Mutations of a nanobody modeled against an acyl-ACP thioesterase hotdog domain

The target is an acyl-ACP thioesterase N-terminal hotdog domain-containing protein from Bacteroidota, possibly a single domain of it: MQYIHTIEIKVTAEHLDHNNHVNNVQFVHWVEQAAAEHWDILKVETPYENDYWIMYDHHIQYKKQVFLGDTIIVKTYPEAPEGVKQPRKVEFYVNDQLMVDSRTLWVLCDSETNKVRRLGADWLARYGF

The starting binder is a 116-residue nanobody (VHH): QVQLVESGGGLVQPRGSLRLSCAASGFTFPIRYMSWYRQAPGKEREMVSTIFILSGRINYSDSVKGRFTISRDNAKNTVYLHMNSLKPEDTAVYYCNARDSRGSPWGQGTQVTVSS

Structure prediction before any mutation:
């Protein structure tokens, strides 16, 4: 994968549920945030700069629990497109172990028309496709 | 109402220093990144520096690398631009920009003048 975005997150008390592990909903928030940030970095000086993404589908596996004080390494990268749907992986690691594994499907929408938009071939090459 | 308020501009001598501040308020959704831009008379607005909020990644334009530093105070939702080794070419109105899921509003700008 040519375009892996890596983020470090330190777990604090605000991330926890009443069982003292990171809330499953918190991982969903981090999935969206990581995807958005990777796009923000890549979209500069493109015709898509003001377009927006809608999540179509999300499959997430909570393989191991994450606790207060853990340092999470988040890795996110796109996969080859499926027509107008853009798959993205978001992986959460603690001490090199995969703790949470997420795959999302996104559709890009034109900010003026609100209609689905397809990324051009030049853009797919920027993702390494 | 979303507001970005720049401050800290002024007149400074060459090789001097200034610190600009940009305070963000009124955002309903989390800010994703904040940027400084500048515009000199008769020129197009150009990016100076951007900080991405989740990762902390920072970008600088080539013209300011090594002289300017962007930093952020999360508690105050405030971004700073520390400008060192100022040159007459740095004279411009400096604008703050912030992006959330809704848009990318601009501040009103603060003037920086480096005397020649």
């Amino acid at each position: 994968m040519q375009y892996i975005h890596t983020i470090e997150i330190k777990v604090t008390a605000e991330h926890l549920d009443h069982n003292n592990h990171v809330n499953n909903v918190q991982f969903v928030h981090w999935v969206e945030q990581a995807a958005a940030e990777h796009w923000d970095i890549l979209k500069v000086e493109t015709p898509y700069e003001n377009d927006y993404w809608i999540m179509y589908d999300h499959h997430i596996q909570y393989k191991k629990q994450v606790f207060l004080g853990d340092t999470i390494i988040v890795k996110t990268y796109p996969e080859a497109p499926e027509g107008v749907k853009q798959p993205r992986k978001v992986e959460f690691y603690v001490n090199d172990q995969l703790m949470v594994d997420s795959r999302t499907l996104w559709v890009l929408c034109d900010s003026e028309t609100n209609k689905v938009r397809r990324l051009g071939a030049d853009w797919l090459a920027r993702y390494g496709f | 109402q979303v507001q970005l308020v720049e401050s800290g501009g002024g007149l400074v001598q060459p090789r001097g220093s200034l610190r600009l501040s940009c305070a963000a308020s009124g955002f309903t959704f989390p800010i994703r990144y904040m940027s400084w831009y500048r515009q000199a008379p008769g020129k197009e607005r150009e990016m100076v520096s951007t900080i991405f909020i989740l990762s902390g990644r920072i970008n600088y334009s080539d013209s300011v690398k090594g002289r300017f530093t962007i930093s952020r105070d999360n508690a105050k939702n405030t971004v700073y631009l520390h400008m060192n080794s100022l040159k007459p070419e740095d004279t411009a109105v400096y604008y703050c920009n912030a992006r959330d899921s809704r848009g990318s509003p601009w501040g009103q700008g603060t003037q920086v003048t480096v005397s020649s």

The site combines a helical surface of the target, including Q33, E37, D40 and I41, with a neighboring strand that carries I7. The nanobody meets it mainly through CDR2 (F52, L54, S55, R57) and CDR1 (R32, Y33). Numbering is sequential along each chain and follows no antibody scheme. All structures and effects on binding are computed estimates, and none has been tested experimentally. Each variant is made from, and compared with, the best design so far.

F52K, in CDR2, is predicted to be severely damaging. The binder's F52 lies against target E37, D40 and I41, whereas the lysine variant yields no reliable binding pose. A positive charge might seem suited to these acidic neighbors, but the position probably needs a broad ring to cover I41 and the nonpolar parts of the acidic side chains.

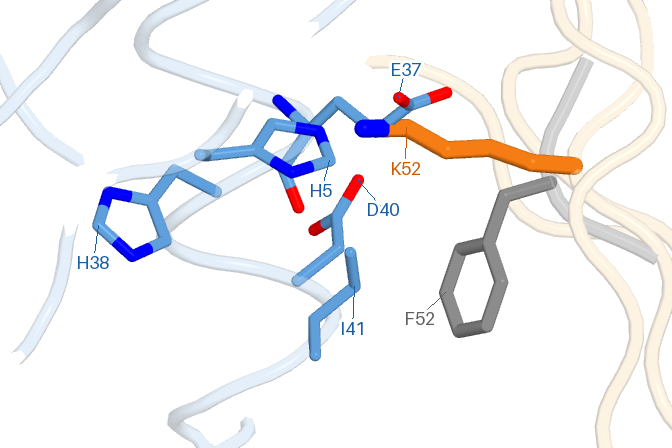
F52K laid onto the earlier design's pose near target E37, D40 and I41, with the old side chain gray, the new one orange and target residues blue, as in all close-ups. Here and below, any dashes link polar atoms that lie close in one sampled model; a bond that most other predictions lack is treated as absent in the text.

L54I, in the same loop, is expected to reduce affinity sharply. Both residues touch target I7 and Q33 and make a backbone hydrogen bond to E37. Isoleucine branches closer to the backbone, but the unchanged contacts do not explain the loss.

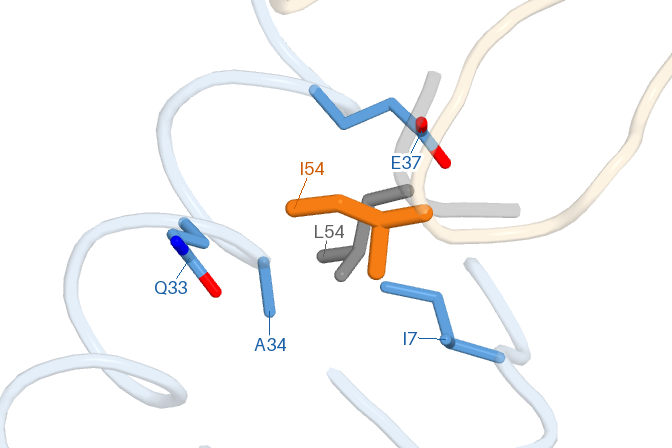
L54I with target I7, Q33, A34 and E37.

For S55L, a large loss is predicted. The binder's S55 rests against target I7 and hydrogen-bonds to E37 through both its backbone and its hydroxyl. With leucine, the complex cannot be modeled with confidence, plausibly because the side chain is bulkier and has no hydroxyl to offer the carboxylate.

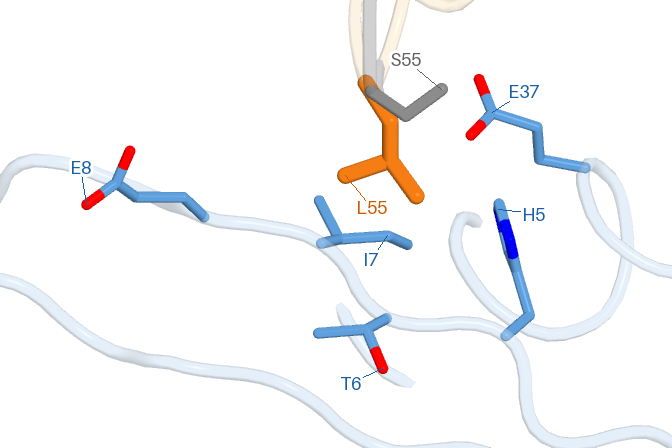
S55L placed on the earlier pose, near target H5, I7 and E37.

I53V is predicted to be tolerated, with essentially no change in binding. Either residue at this CDR2 position only grazes target E37, so removing a methyl group probably costs little. With no advantage to valine, I53 stays.

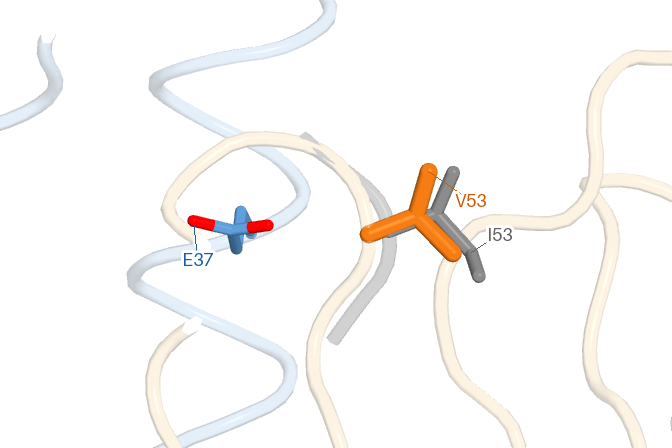
I53V beside target E37.

S55T is predicted to destabilize the complex greatly. Threonine retains a hydroxyl, yet no dependable pose replaces the one in which serine engages target I7 and E37. A hydroxyl alone is thus insufficient, and the added methyl may crowd the site or disturb the loop's turn.

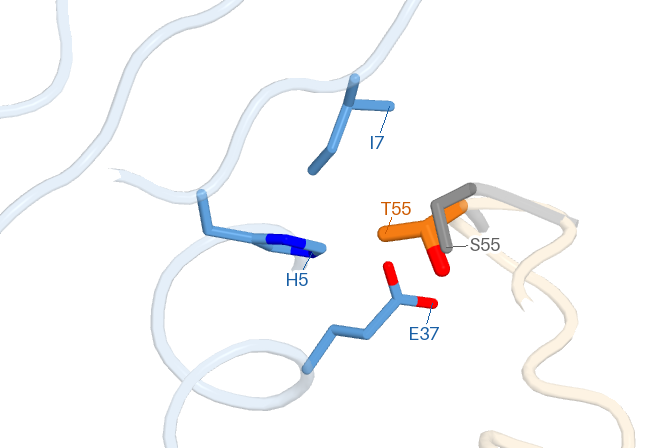
S55T superimposed on the earlier pose, with target H5, I7 and E37.

R57Y, also in CDR2, is predicted to bind better. Arginine lies against target I41; tyrosine preserves that contact and adds a hydrogen bond to E45. Its ring likely makes a good cover for the isoleucine while holding the hydroxyl within reach of the glutamate. The R57Y variant becomes the best design so far, and in its model the binder's Y33 and F52 also touch target V44.

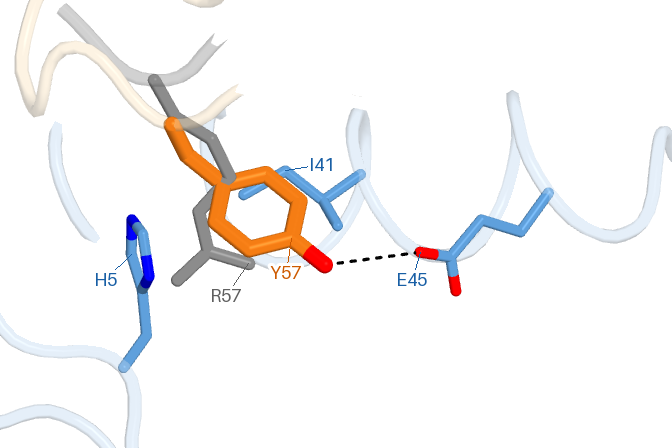
R57Y with target H5, I41 and E45.

R32L, in CDR1, brings a large predicted loss. The salt bridge from the binder's R32 to target D40 disappears, and leucine settles against Q33 instead. The binder's P30 gains contact with target Q33 and its L54 with I9, while F52 loses V44. The new packing apparently cannot make up for the missing charge pair.

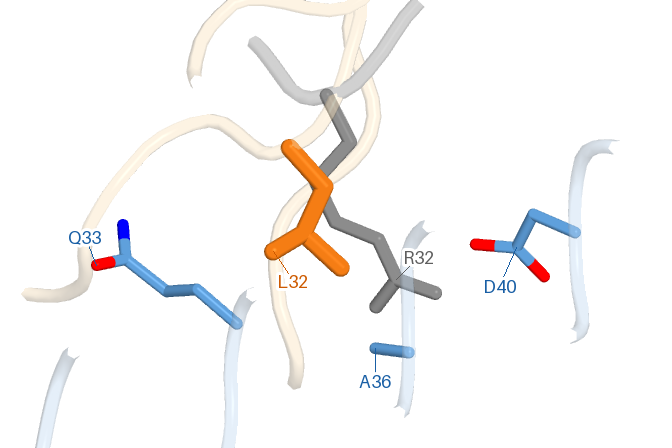
R32L with target Q33, A36 and D40.

The neighboring mutation Y33V is predicted to bind much worse. The binder's tyrosine covers target D40 and V44, but the shorter valine scarcely reaches D40. That aspartate also exchanges its salt bridge with the binder's R32 for one with R99 in CDR3. The ring may therefore both supply packing and help keep R32 paired with D40.

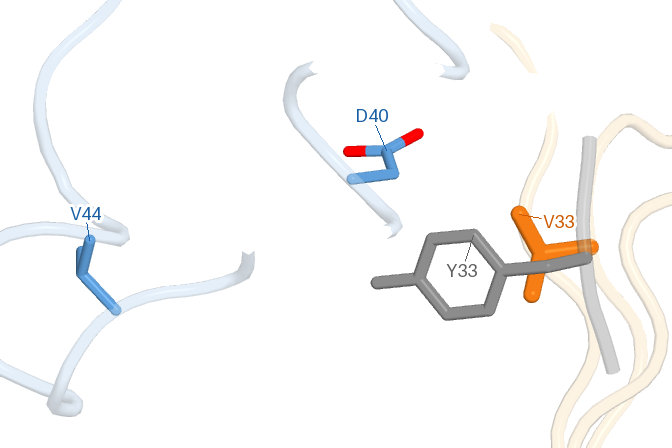
Y33V with target D40 and V44.

L54F is expected to enhance affinity. Phenylalanine keeps leucine's contacts with target I7 and Q33 and the backbone hydrogen bond to E37, and extends to I9, W30 and A34. The larger, flat side chain appears to fill a mostly hydrophobic recess between strand and helix. The mutation is carried forward, making L54F/R57Y the best design so far.

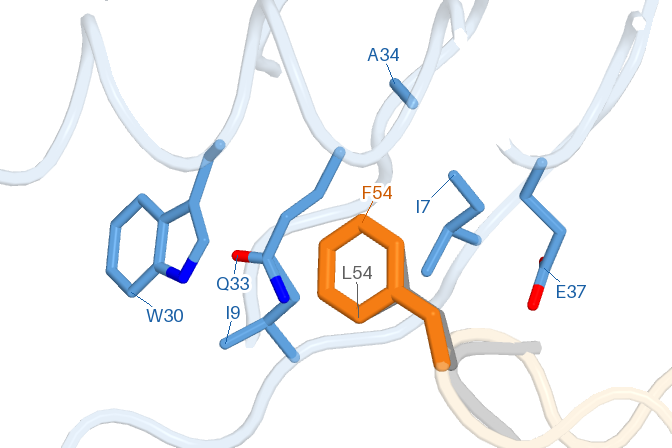
L54F among target I7, I9, W30, Q33, A34 and E37.

R32H is predicted to be damaging. In place of arginine's salt bridge to target D40, histidine makes only glancing contact with E37 and D40, and the binder's Y33 and F52 both lose V44. Histidine is shorter and mostly uncharged at neutral pH, so this result, like that for leucine, suggests a need for a long, positive side chain.

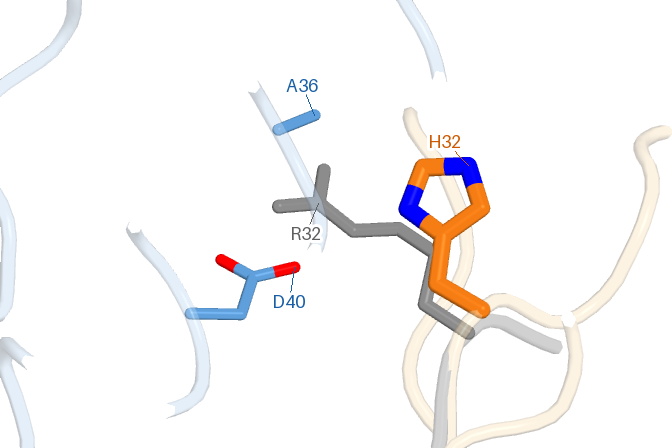
R32H with target A36 and D40.

With S55Q, affinity is expected to fall steeply. Glutamine can donate hydrogen bonds, but the model finds no convincing pose to succeed the one with serine against target I7 and E37. Nonpolar, hydroxyl-bearing and amide replacements all fare alike, which points to size as the likely constraint.

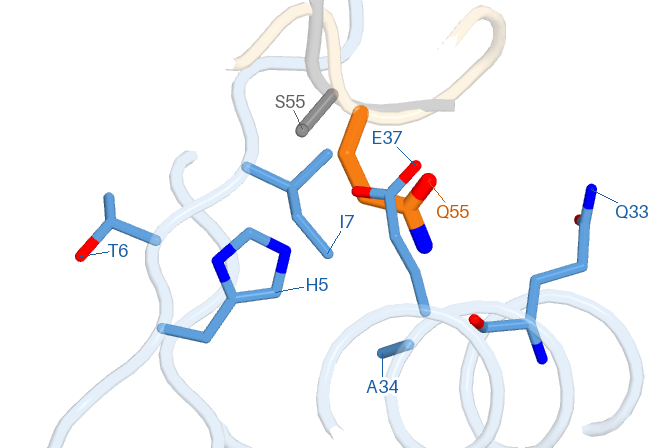
S55Q laid onto the earlier pose, near target H5, T6, I7 and E37.

F54G is predicted to be highly destabilizing to the complex. Glycine removes the ring that contacts target I7, I9, W30, Q33 and A34, and the binder's placement becomes uncertain. An empty recess and a more flexible CDR2 could both contribute.

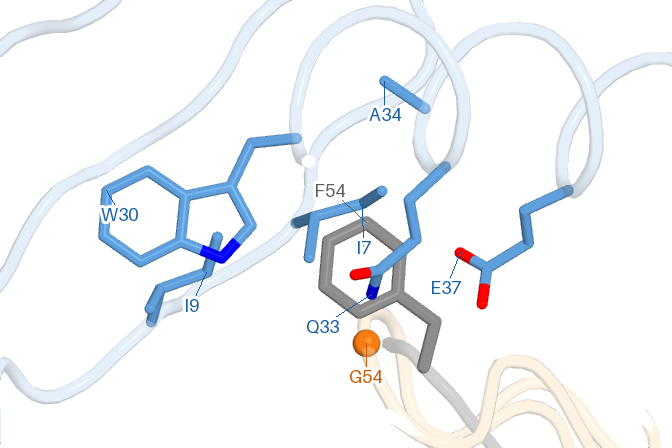
F54G with target I7, I9, W30, Q33, A34 and E37.

F54T is predicted to bind worse. Threonine retains the backbone hydrogen bond to target E37, but of the ring's packing partners it keeps only I7. A short, partly polar side chain presumably leaves much of the hydrophobic surface uncovered.

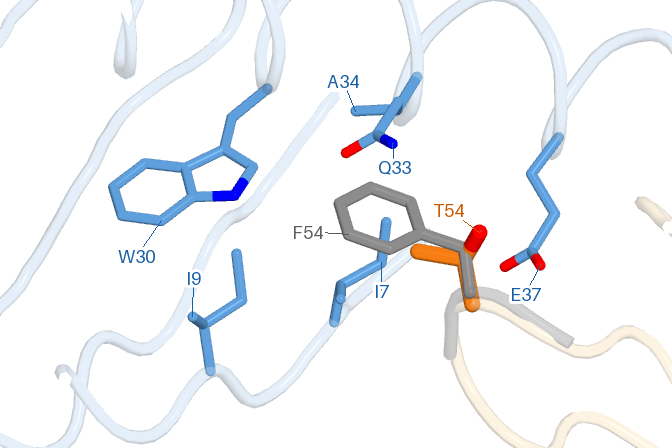
F54T facing target I7, I9, W30, Q33, A34 and E37.

S104N, in CDR3, is predicted to be advantageous. Neither serine nor asparagine makes a persistent contact with the target. Elsewhere, the binder's N59 gains a hydrogen bond to target E45, the partner of Y57. Any benefit appears indirect, and the contacts do not show how it arises. L54F/R57Y/S104N is now the best design so far.

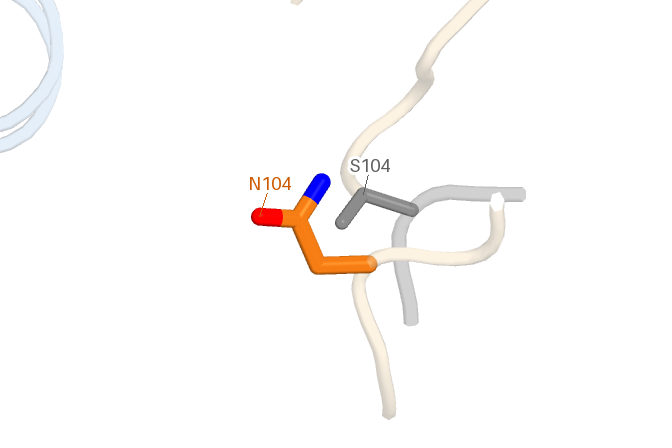
S104N, with no target residue close enough to be drawn.

F54I gives a predicted loss. Isoleucine holds on to target I7 and Q33 and the backbone hydrogen bond to E37, but gives up I9, W30 and A34. Hydrophobicity without the ring's reach seems insufficient.

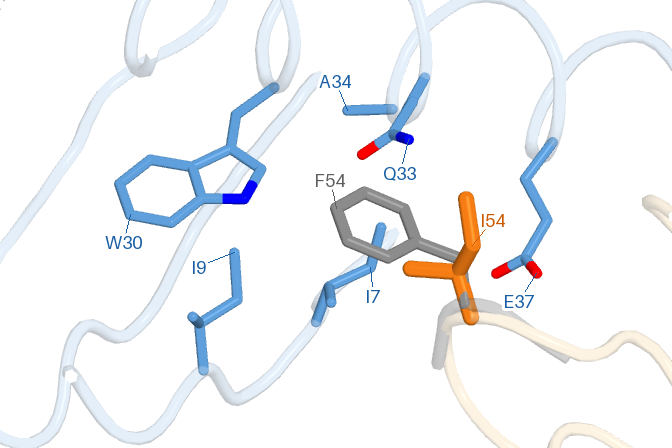
F54I with target I7, I9, W30, Q33, A34 and E37.

F54L, which restores the starting residue, is expected to reduce affinity greatly. Leucine likewise keeps target I7, Q33 and the backbone bond to E37 while losing I9, W30 and A34, supporting the value of the ring. The contacts do not explain why it costs more here than isoleucine or threonine, particularly as leucine was predicted to bind better than isoleucine in the starting design.

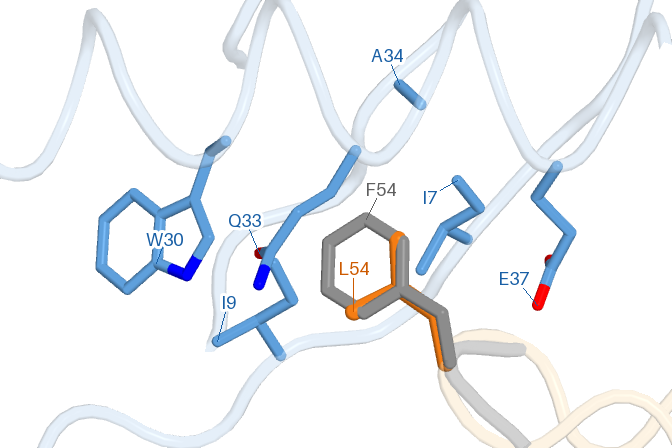
F54L with target I7, I9, W30, Q33, A34 and E37.

The best design overall is L54F/R57Y/S104N, which has a confidently modeled interface and is predicted to bind far better than the starting nanobody.

Its sequence is: QVQLVESGGGLVQPRGSLRLSCAASGFTFPIRYMSWYRQAPGKEREMVSTIFIFSGYINYSDSVKGRFTISRDNAKNTVYLHMNSLKPEDTAVYYCNARDSRGNPWGQGTQVTVSS

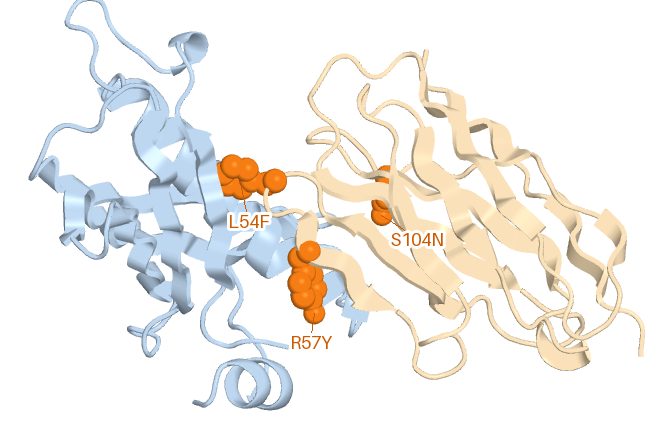
The whole final complex, with the target pale blue, the binder pale orange and the side chains that differ from the start as orange spheres.

Against this target, the predictions favor an interface centered on CDR2, with aromatic rings over the nonpolar surface and well-placed partners for the acidic residues. On the binder, F54 fills the space among target I7, I9, W30, Q33 and A34, and F52 covers E37, D40, I41 and V44. The small S55 hydrogen-bonds to target E37, while Y57 rests on I41 and, along with N59, bonds to E45. In CDR1, the long, positive R32 pairs with target D40, and the ring of Y33 covers D40 and V44. Binder position 53 accepts isoleucine or valine, and asparagine is favored at 104 for reasons that remain unclear. The predictions argue against smaller, nonaromatic residues at 33 or 54, side chains larger than serine at 55, loss of the positive charge at 32, and trading the ring at 52 for lysine, however acidic the surroundings.